Client: The target is bacterial glutamate racemase: MNGSSIGIMDSGIGGLTVHNHIKALLPRERLIYVADTVYCPYGTKTVEAIRHRCKVITRFLLDQNCKIIVIACNTATAAAIETLRETFRDTLIVGMEPAVKPAVLHTQSGIVGVLATKGTFKGSLYHRTLATFAGQVHVLEQVGEGWVEAVERGAFDTPETEEMVRKTIKPMLDAGVDHLVLGCTHYPFLVPVIRRIAGSGVVIVDPAPAVARRVASLLSEKGWLAGDDSKTGEDLYYSSCKDTSVLPSAVPNTAKGGIINWRPYTFENMS

The starting minibinder is: DDDDDEDEEDFEEELEYIVQNYNDAKPYLKAFKRYKITEEQFEKYVKIYGGDNPKIRELLEKAYDEYEKER

Backbone model:
């Protein structure tokens, strides 16, 4: 198992935010990343469609000898994580939990903002997290309308993107939030814009680093971390869309800028 | 046993928040007390968080020394 790969999936490039943290933390691990580009964005899809896509992609990653599967998508986690754990009972499966807990625990104003997709806000996972932890804290919710689409286009820091982000977060800032929780794995690509608008007095909470730590913790407990004698191949990147020309050729928002060679793959026949 | 996994996930999330937002040992000590961290868990986390980061290792060790004194 210590020579096996870490499998990571998302609807598009948003999961690269989690990928980047895992690679930085566990540089000897080989990563296999899947962008389900044909079905991106998941936030507008039915729960059953998302569950089906997650099952076929998970089976593909297991067939590639992945030792752990990371669902690097908040919407996919909310829709599918329980189903995946039931279907793949002997597999370590890590999802994106809402990062509401640390915001609630550390708020000084008593007002926290959550930015997510409609699918995440409608999910039982998000509501259970809120019910368990929010207490007397005022939780403001905003759907990041158009944010996933802007990130998928690479429009991280255009005037149009800045105005879109400002419109979404300004009401929260005016209400006095001291935390902005990123409830979508695409949204960390927009952090430079968010921080410029929100200023230094607001804590931006990104769950991706904690998810990377969770992966490391689980692999350590199992004794499955890549050893010095492990020869790992290059990281592999798959897309469900045949036309990969719109996908980034380097890992975004990293100083090292690793090269990405996207491999088109059809995930329809996984029986 | 399921409670232990959820508590560990919660601690990991709290620890990452502390690593990103604080520069002293006090928040680590509070987290150790809240989650009743064992010596085995501490040894795991100092490896994960403090491997190539001597500042974080120092804060973790300082907080754990204080935590042991209070137990």
């Amino acid at each position: 198992m210590n020579g096996s790969s870490i499998g990571i999936m998302d609807s598009g490039i948003g999961g690269l935010t989690v990928h980047n943290h895992i690679k930085a933390l566990l540089p000897r691990e080989r990563l296999i990343y899947v962008a389900d580009t044909v079905y991106c964005p998941y936030g507008t899809k039915t729960v059953e469609a998302i569950r089906h896509r997650c099952k076929v992609i998970t089976r593909f990653l297991l067939d590639q000898n992945c030792k752990i599967i990371v669902i690097a998508c908040n919407t996919a986690t909310a829709a599918a994580i329980e189903t995946l754990r039931e279907t793949f009972r002997d597999t370590l499966i890590v999802g994106m939990e809402p990062a509401v807990k640390p915001a609630v625990l550390h708020t000084q104003s008593g007002i926290v903002g959550v930015l997510a997709t409609k699918g995440t806000f409608k999910g039982s996972l998000y509501h259970r997290t809120l019910a368990t932890f929010a207490g007397q804290v005022h939780v403001l919710e905003q759907v990041g309308e158009g944010w996933v689409e802007a990130v998928e286009r690479g429009a991280f820091d255009t005037p149009e993107t800045e105005e879109m982000v400002r419109k979404t977060i300004k009401p929260m800032l005016d209400a006095g939030v001291d935390h902005l929780v990123l409830g979508c794995t695409h949204y960390p690509f927009l952090v430079p814009v968010i921080r410029r608008i929100a200023g230094s007095g607001v804590v931006i909470v990104d769950p991706a680093p904690a998810v990377a730590r969770r992966v490391a913790s689980l692999l350590s407990e199992k004794g499955w971390l890549a050893g010095d004698d492990s020869k790992t191949g290059e990281d592999l990147y798959y897309s469900s869309c045949k036309d990969t020309s719109v996908l980034p050729s380097a890992v975004p928002n990293t100083a090292k800028g690793g090269i990405i060679n996207w491999r088109p793959y059809t995930f329809e026949n996984m029986s | 046993d399921d409670d232990d996994d959820e508590d560990e996930e919660d601690f990991e999330e709290e620890l990452e928040y502390i690593v990103q937002n604080y520069n002293d040992a006090k928040p680590y000590l509070k987290a150790f007390k809240r989650y009743k961290i064992t010596e085995e868990q501490f040894e795991k986390y100092v490896k994960i968080y403090g491997g190539d980061n001597p500042k974080i290792r120092e804060l973790l060790e300082k907080a754990y020394d204080e935590y042991e004194k209070e137990r």

Consultant: Every structure and binding outcome here is a computed prediction, not a measurement.

Client: What happens with isoleucine in place of the binder's Asn21 and lysine in place of its Ile48?

Consultant: Predicted binding is greatly reduced, and no reliable pose emerges. In the starting design, Asn21 on helix 1 only grazes target Val203, while Ile48 on helix 3 rests against target Ser217 and makes a backbone hydrogen bond to Arg213. Lysine may be unwelcome beside that arginine, though neither substitution is tested alone.

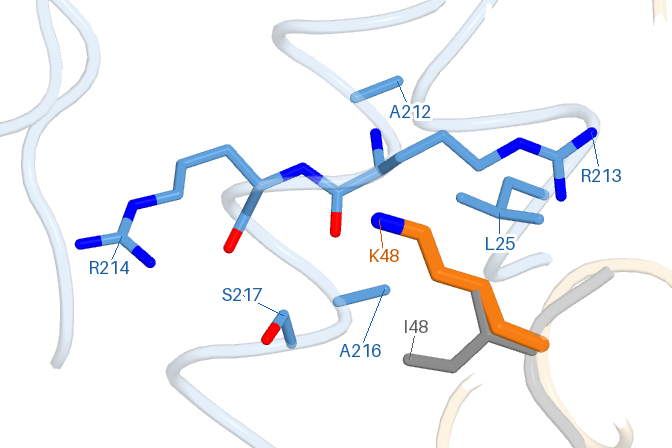
Lysine in place of Ile48, overlaid on the earlier pose near target Arg213 and Ser217, with the old side chain gray, the new one orange and target residues blue. Each close-up shows one of several predicted models, with close polar atoms joined by dashes; only those that persist from model to model count as bonds in the text.

Client: And serine in place of Glu14, with asparagine in place of Tyr22?

Consultant: The modelled interaction gets much weaker. Glu14 on helix 1 and Tyr22 in the following loop both lie against target His106 and hydrogen-bond to it. The shorter replacements may not reach it, but their placement is uncertain.

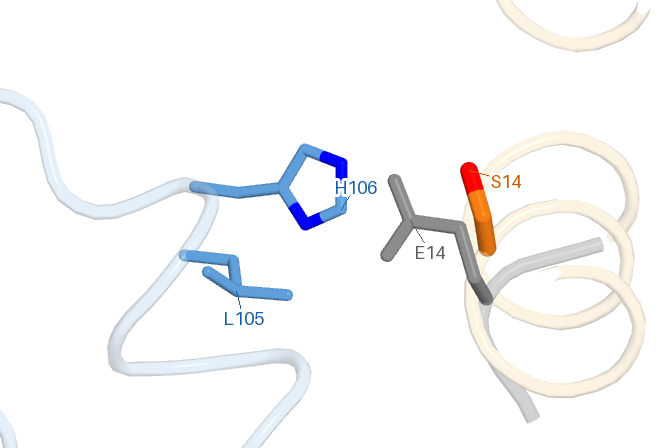
Serine in place of Glu14, beside target Leu105 and His106.

Client: How about asparagine in place of Tyr17, arginine in place of Tyr22 and threonine in place of Ile48?

Consultant: These are predicted to be very harmful, leaving no dependable pose. Tyr17 on helix 1 nestles among target Pro102, His106, His179, Val203 and Val205, and hydrogen-bonds to His179. Asparagine probably cannot fill that space, although the other substitutions also alter interface residues.

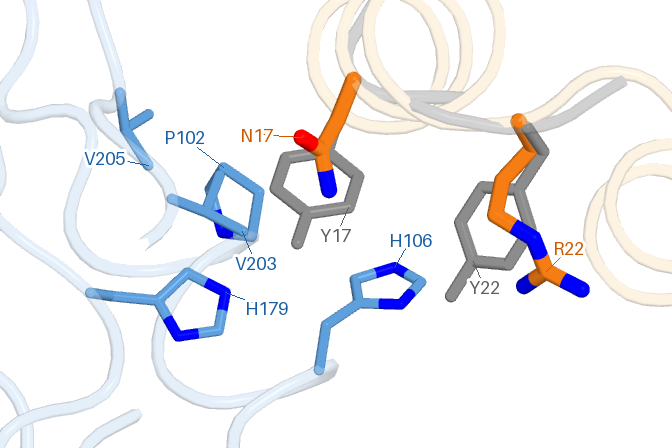
Asparagine in place of Tyr17 and arginine in place of Tyr22, overlaid on the earlier pose near target Pro102, His106 and His179.

Client: What about arginine in place of Glu8 and asparagine in place of Lys44?

Consultant: Predicted binding is essentially unchanged, so the starting design remains the incumbent. On helix 1, Arg8 turns a like-charge encounter with target Glu221 into a salt bridge and hydrogen-bonds to target Ser217. Replacing Lys44 on helix 3 gives up those same bonds, so gain and loss may cancel.

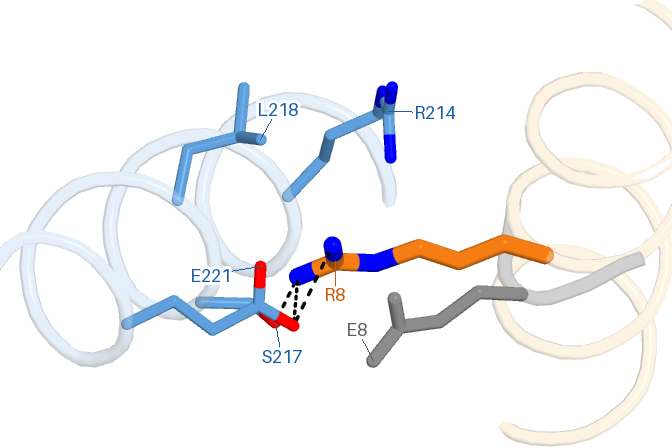
Arginine in place of Glu8, near target Ser217 and Glu221.

Client: And tyrosine in place of Glu12, with glutamate in place of Pro27?

Consultant: This design is predicted to improve binding and becomes the incumbent. Position 12 on helix 1 loses its salt bridge to target Arg214, but the ring lies across target Ala210, Arg213, Arg214 and Ser217, still hydrogen-bonding to the serine. Glu27 on helix 2 only brushes target His106, making the tyrosine the likelier contributor. The gain comes even though binder Tyr22 loses its His106 contacts and binder Lys44 its hydrogen bond.

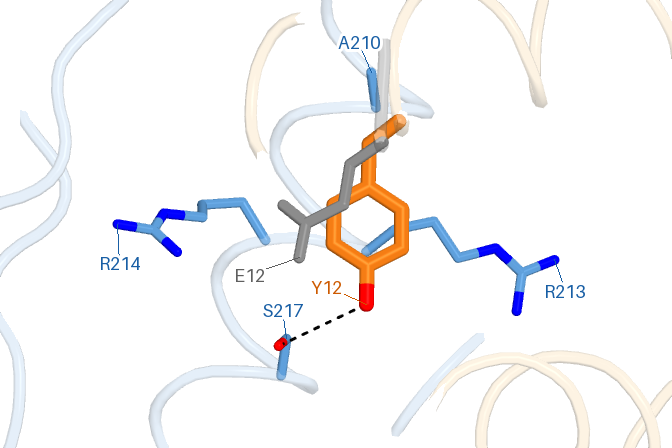
Tyrosine in place of Glu12, with target Ala210, Arg213, Arg214 and Ser217.

Client: What comes of asparagine in place of Tyr17 and glutamate in place of Ile48?

Consultant: They are predicted to impair binding severely, with no trustworthy pose. The Tyr17 ring is gone again, and a charge replaces the isoleucine lying against target Arg213, Ala216 and Ser217. Either loss of nonpolar contact could be responsible.

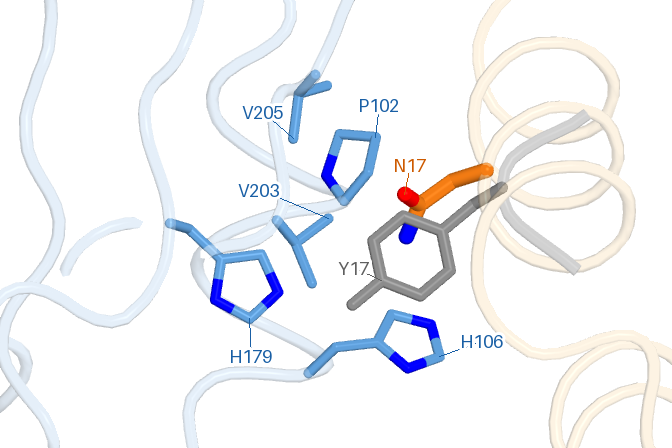
Asparagine in place of Tyr17, among target Pro102, His106, His179, Val203 and Val205.

Client: How does the binder fare with arginine in place of both Glu16 and Glu27, and glutamine in place of Tyr35?

Consultant: Predicted binding falls sharply, and the complex cannot be placed with confidence. Glu16 on helix 1 sits against target Pro209 and Ala210 and forms a salt bridge with Arg213, which would plausibly repel an arginine. Glu27 and Tyr35 on helix 2 scarcely reach the target, but their substitutions may contribute.

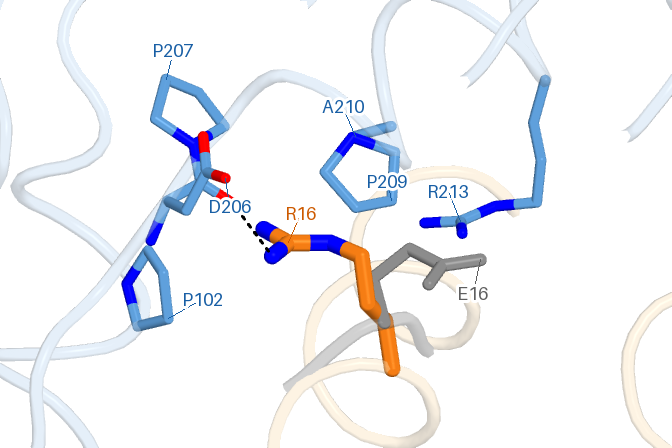
Arginine in place of Glu16, near target Pro209, Ala210 and Arg213.

Client: And histidine in place of Lys44, with phenylalanine in place of Tyr49?

Consultant: The pair is predicted to be harmless but brings no clear gain, so the incumbent stays. His44 trades the salt bridge with target Glu221 for close contact with it and a hydrogen bond to Ser217. Phe49 on helix 3 leans on target Arg213 as tyrosine does, suggesting the hydroxyl is dispensable.

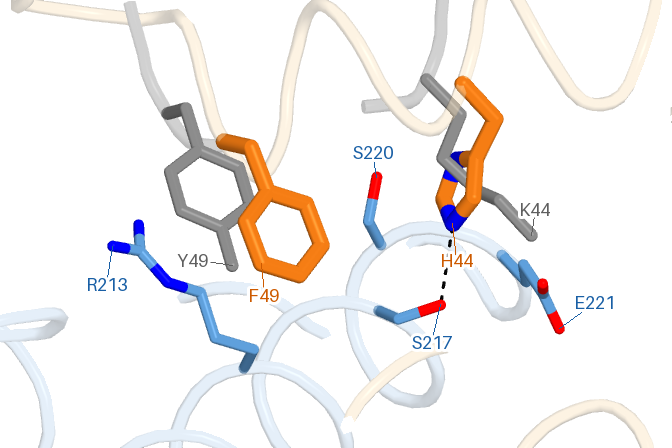
Histidine in place of Lys44 and phenylalanine in place of Tyr49, with target Arg213, Ser217 and Glu221.

Client: What about methionine in place of both Glu9 and Glu13?

Consultant: The modelled interaction gets stronger, and both helix 1 substitutions carry forward. Glu9 sits near the like-charged target Glu97, whereas Met9 settles against target Ala210, Val211 and Arg214. Met13 keeps contact with target Ala99, Pro102 and Ala210 and adds Glu97, while binder Tyr22 regains target His106. Flexible, uncharged side chains probably suit this largely nonpolar patch better than acids do.

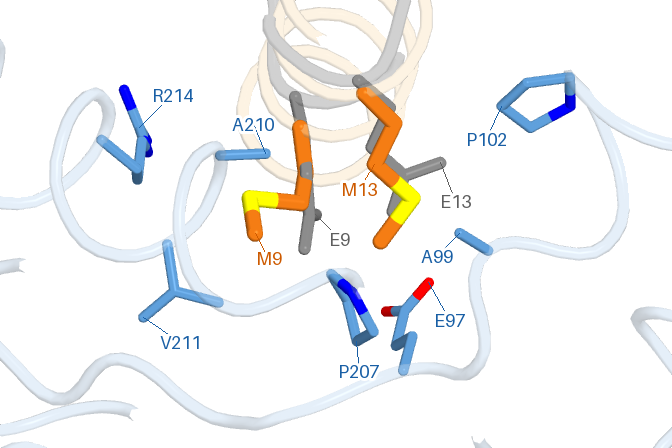
Methionine in place of Glu9 and Glu13, near target Glu97, Pro102, Ala210 and Val211.

Client: And lysine in place of Tyr17, tyrosine in place of Asn21 and phenylalanine in place of Tyr22?

Consultant: Together they are predicted to impair binding greatly, and no convincing pose remains. Lysine would bring a charge among the target's proline and valines, and Phe22 lacks a hydroxyl to offer target His106. Any of the three substitutions could share the blame.

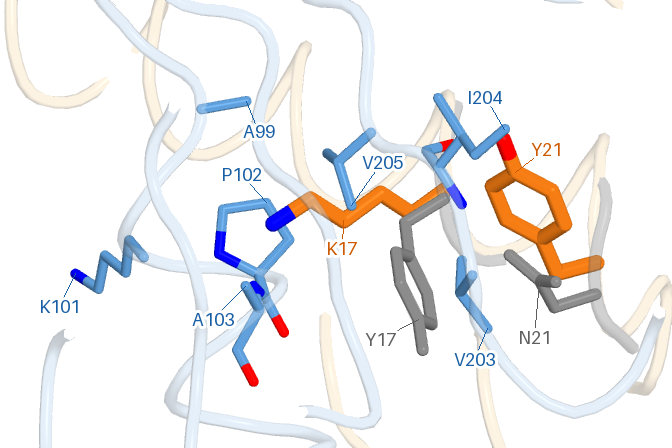
Lysine in place of Tyr17 and tyrosine in place of Asn21, overlaid on the earlier pose near target Pro102, Val203 and Val205.

Client: How about methionine in place of Asp10 and phenylalanine in place of Tyr49?

Consultant: Predicted binding stays about the same, and neither is kept. On helix 1, Met10 removes a negative charge near target Glu97 and touches Glu97, Lys101 and Phe133, while Phe49 still meets target Arg213. Binder Tyr12 and Glu14 lose some contact, perhaps offsetting any benefit.

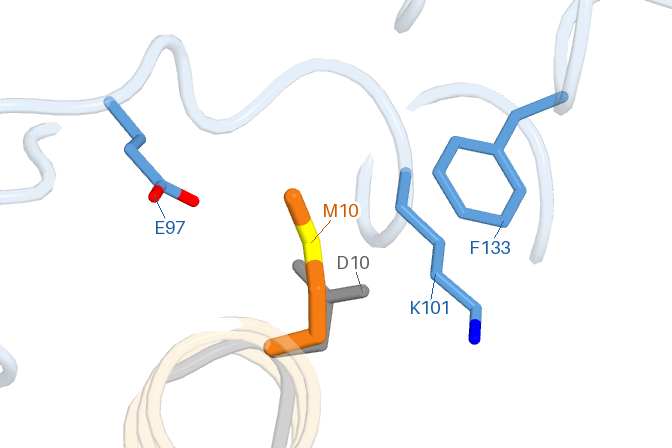
Methionine in place of Asp10, with target Glu97, Lys101 and Phe133.

Client: And methionine in place of Val19, with asparagine in place of Asp52?

Consultant: The modelled interaction holds roughly steady, so the incumbent stands. Met19 on helix 1 just reaches target Arg213, while loop residue 52 loses its salt bridge to that arginine. Either the bridge matters little or the methionine compensates.

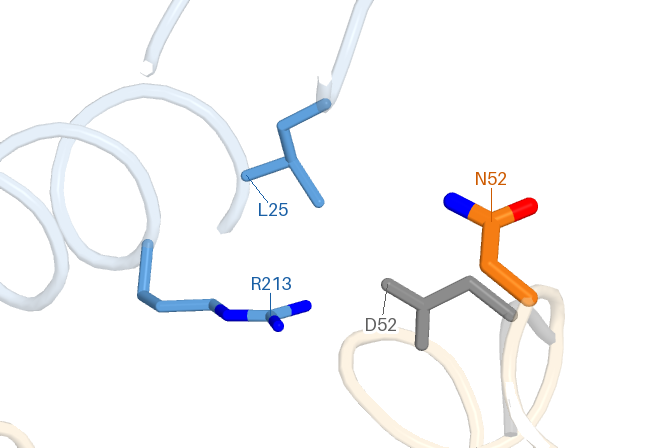
Asparagine in place of Asp52, near target Leu25 and Arg213.

Client: What happens with glutamate in place of Asp5, methionine in place of Val19 and phenylalanine in place of Tyr49?

Consultant: This combination is predicted to be helpful and becomes the incumbent. The contacts do not explain why: position 5 on helix 1 goes from a salt bridge with target Arg214 to a glancing touch, Met19 skims target Arg213, and Phe49 stays against it. The latter two also appear in designs with unchanged predictions, but no single substitution can be credited.

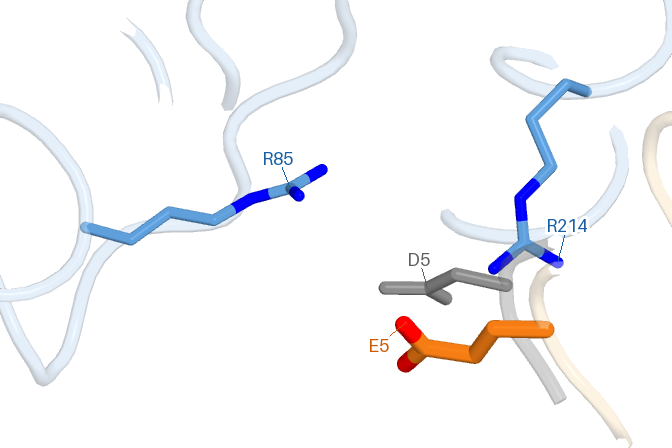
Glutamate in place of Asp5, near target Arg85 and Arg214.

Client: And methionine in place of both Asp10 and Phe11, with proline in place of Asp24?

Consultant: Predicted binding is greatly reduced. Met10 touches target Lys101 and Phe133 but forfeits the incumbent's salt bridge to Lys101, and binder Met13 loses contact with target Pro102. Position 11 on helix 1 and loop position 24 make no steady target contact before or after. Since an earlier design tolerates Met10, those two substitutions may disturb the binder's own fold.

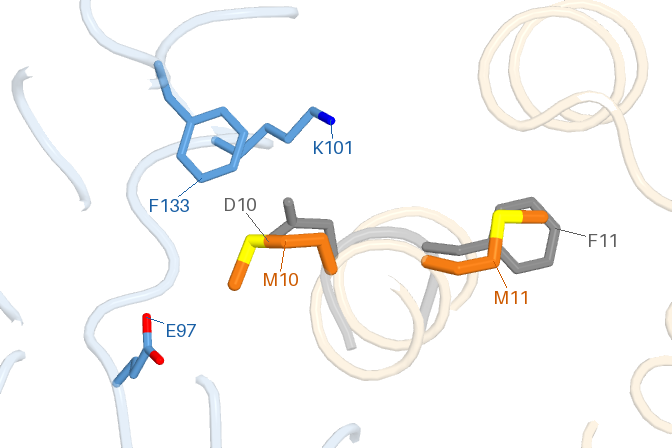
Methionine in place of Asp10 and Phe11, with target Glu97, Lys101 and Phe133.

Client: What about aspartate in place of Tyr17 and asparagine in place of Gln20?

Consultant: The modelled interaction gets far weaker. Asp17 manages only a hydrogen bond to target His106, giving up the ring's broad contact and the bond to target His179. Position 20 on helix 1 loses just a faint touch on target Pro209, so the missing tyrosine is the likelier cause.

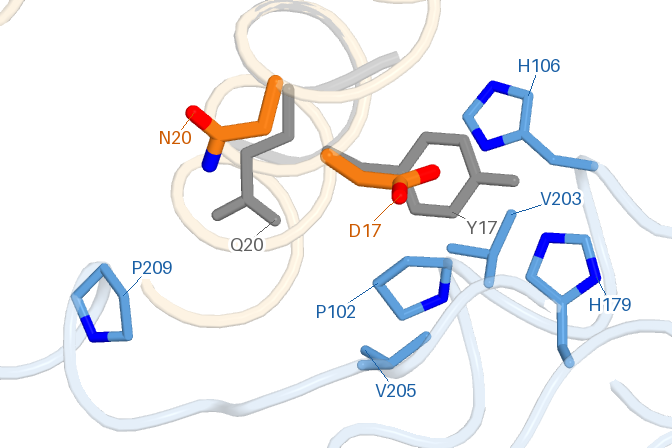
Aspartate in place of Tyr17 and asparagine in place of Gln20, near target His106, His179 and Pro209.

Client: And aspartate in place of Glu5, leucine in place of Glu16 and asparagine in place of Glu27?

Consultant: This design is predicted to impair binding, so the incumbent stays. Leu16 still lies against target Pro209, Ala210 and Arg213 but cannot form the salt bridge. Asp5 gains bridges to target Arg85 and Arg214, while binder residues 22 and 27 lose touch with target His106. The lost charge at 16 may matter, though it is not isolated.

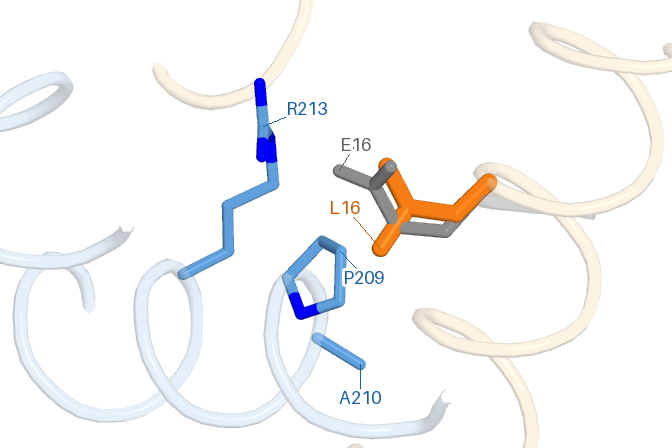
Leucine in place of Glu16, with target Pro209, Ala210 and Arg213.

Client: Which design is best overall?

Consultant: The one carrying Glu5, Met9, Tyr12, Met13, Met19, Glu27 and Phe49. Its interface is modelled confidently, and predicted binding is greatly improved over the start. Its sequence is: DDDDEEDEMDFYMELEYIMQNYNDAKEYLKAFKRYKITEEQFEKYVKIFGGDNPKIRELLEKAYDEYEKER

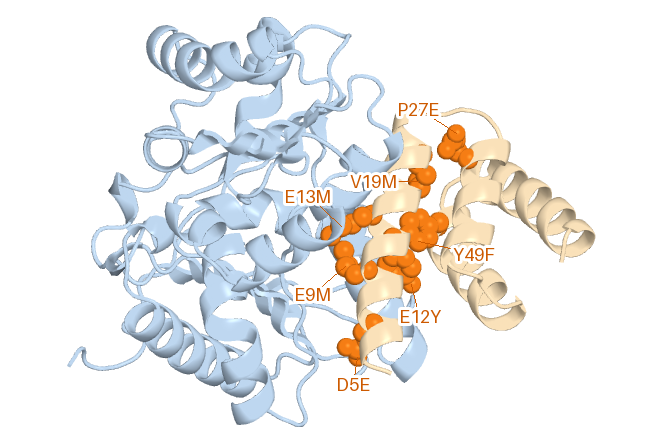
The whole final complex, with the target pale blue, the binder pale orange and side chains that differ from the start as orange spheres.

Client: What does this target want from a binder?

Consultant: The predictions favor an interface carried mainly by helix 1: methionines at 9 and 13 on the nonpolar surface around target Ala210, tyrosine at 12 along target Arg213 and Arg214, and tyrosine at 17 among target Pro102, His179 and the valines. They also favor keeping binder Glu16 paired with target Arg213, and binder Glu14 and Tyr22 beside target His106. Helix 3 supports this with nonpolar Ile48 and an aromatic ring at 49.

They disfavor designs with small polar or charged residues at 17 or 48, no acid at 16, or shortened side chains at 14 and 22, and they suggest caution with binder Phe11 and Asp24, which lie off the interface. Because every design combines substitutions, each positional preference remains an inference.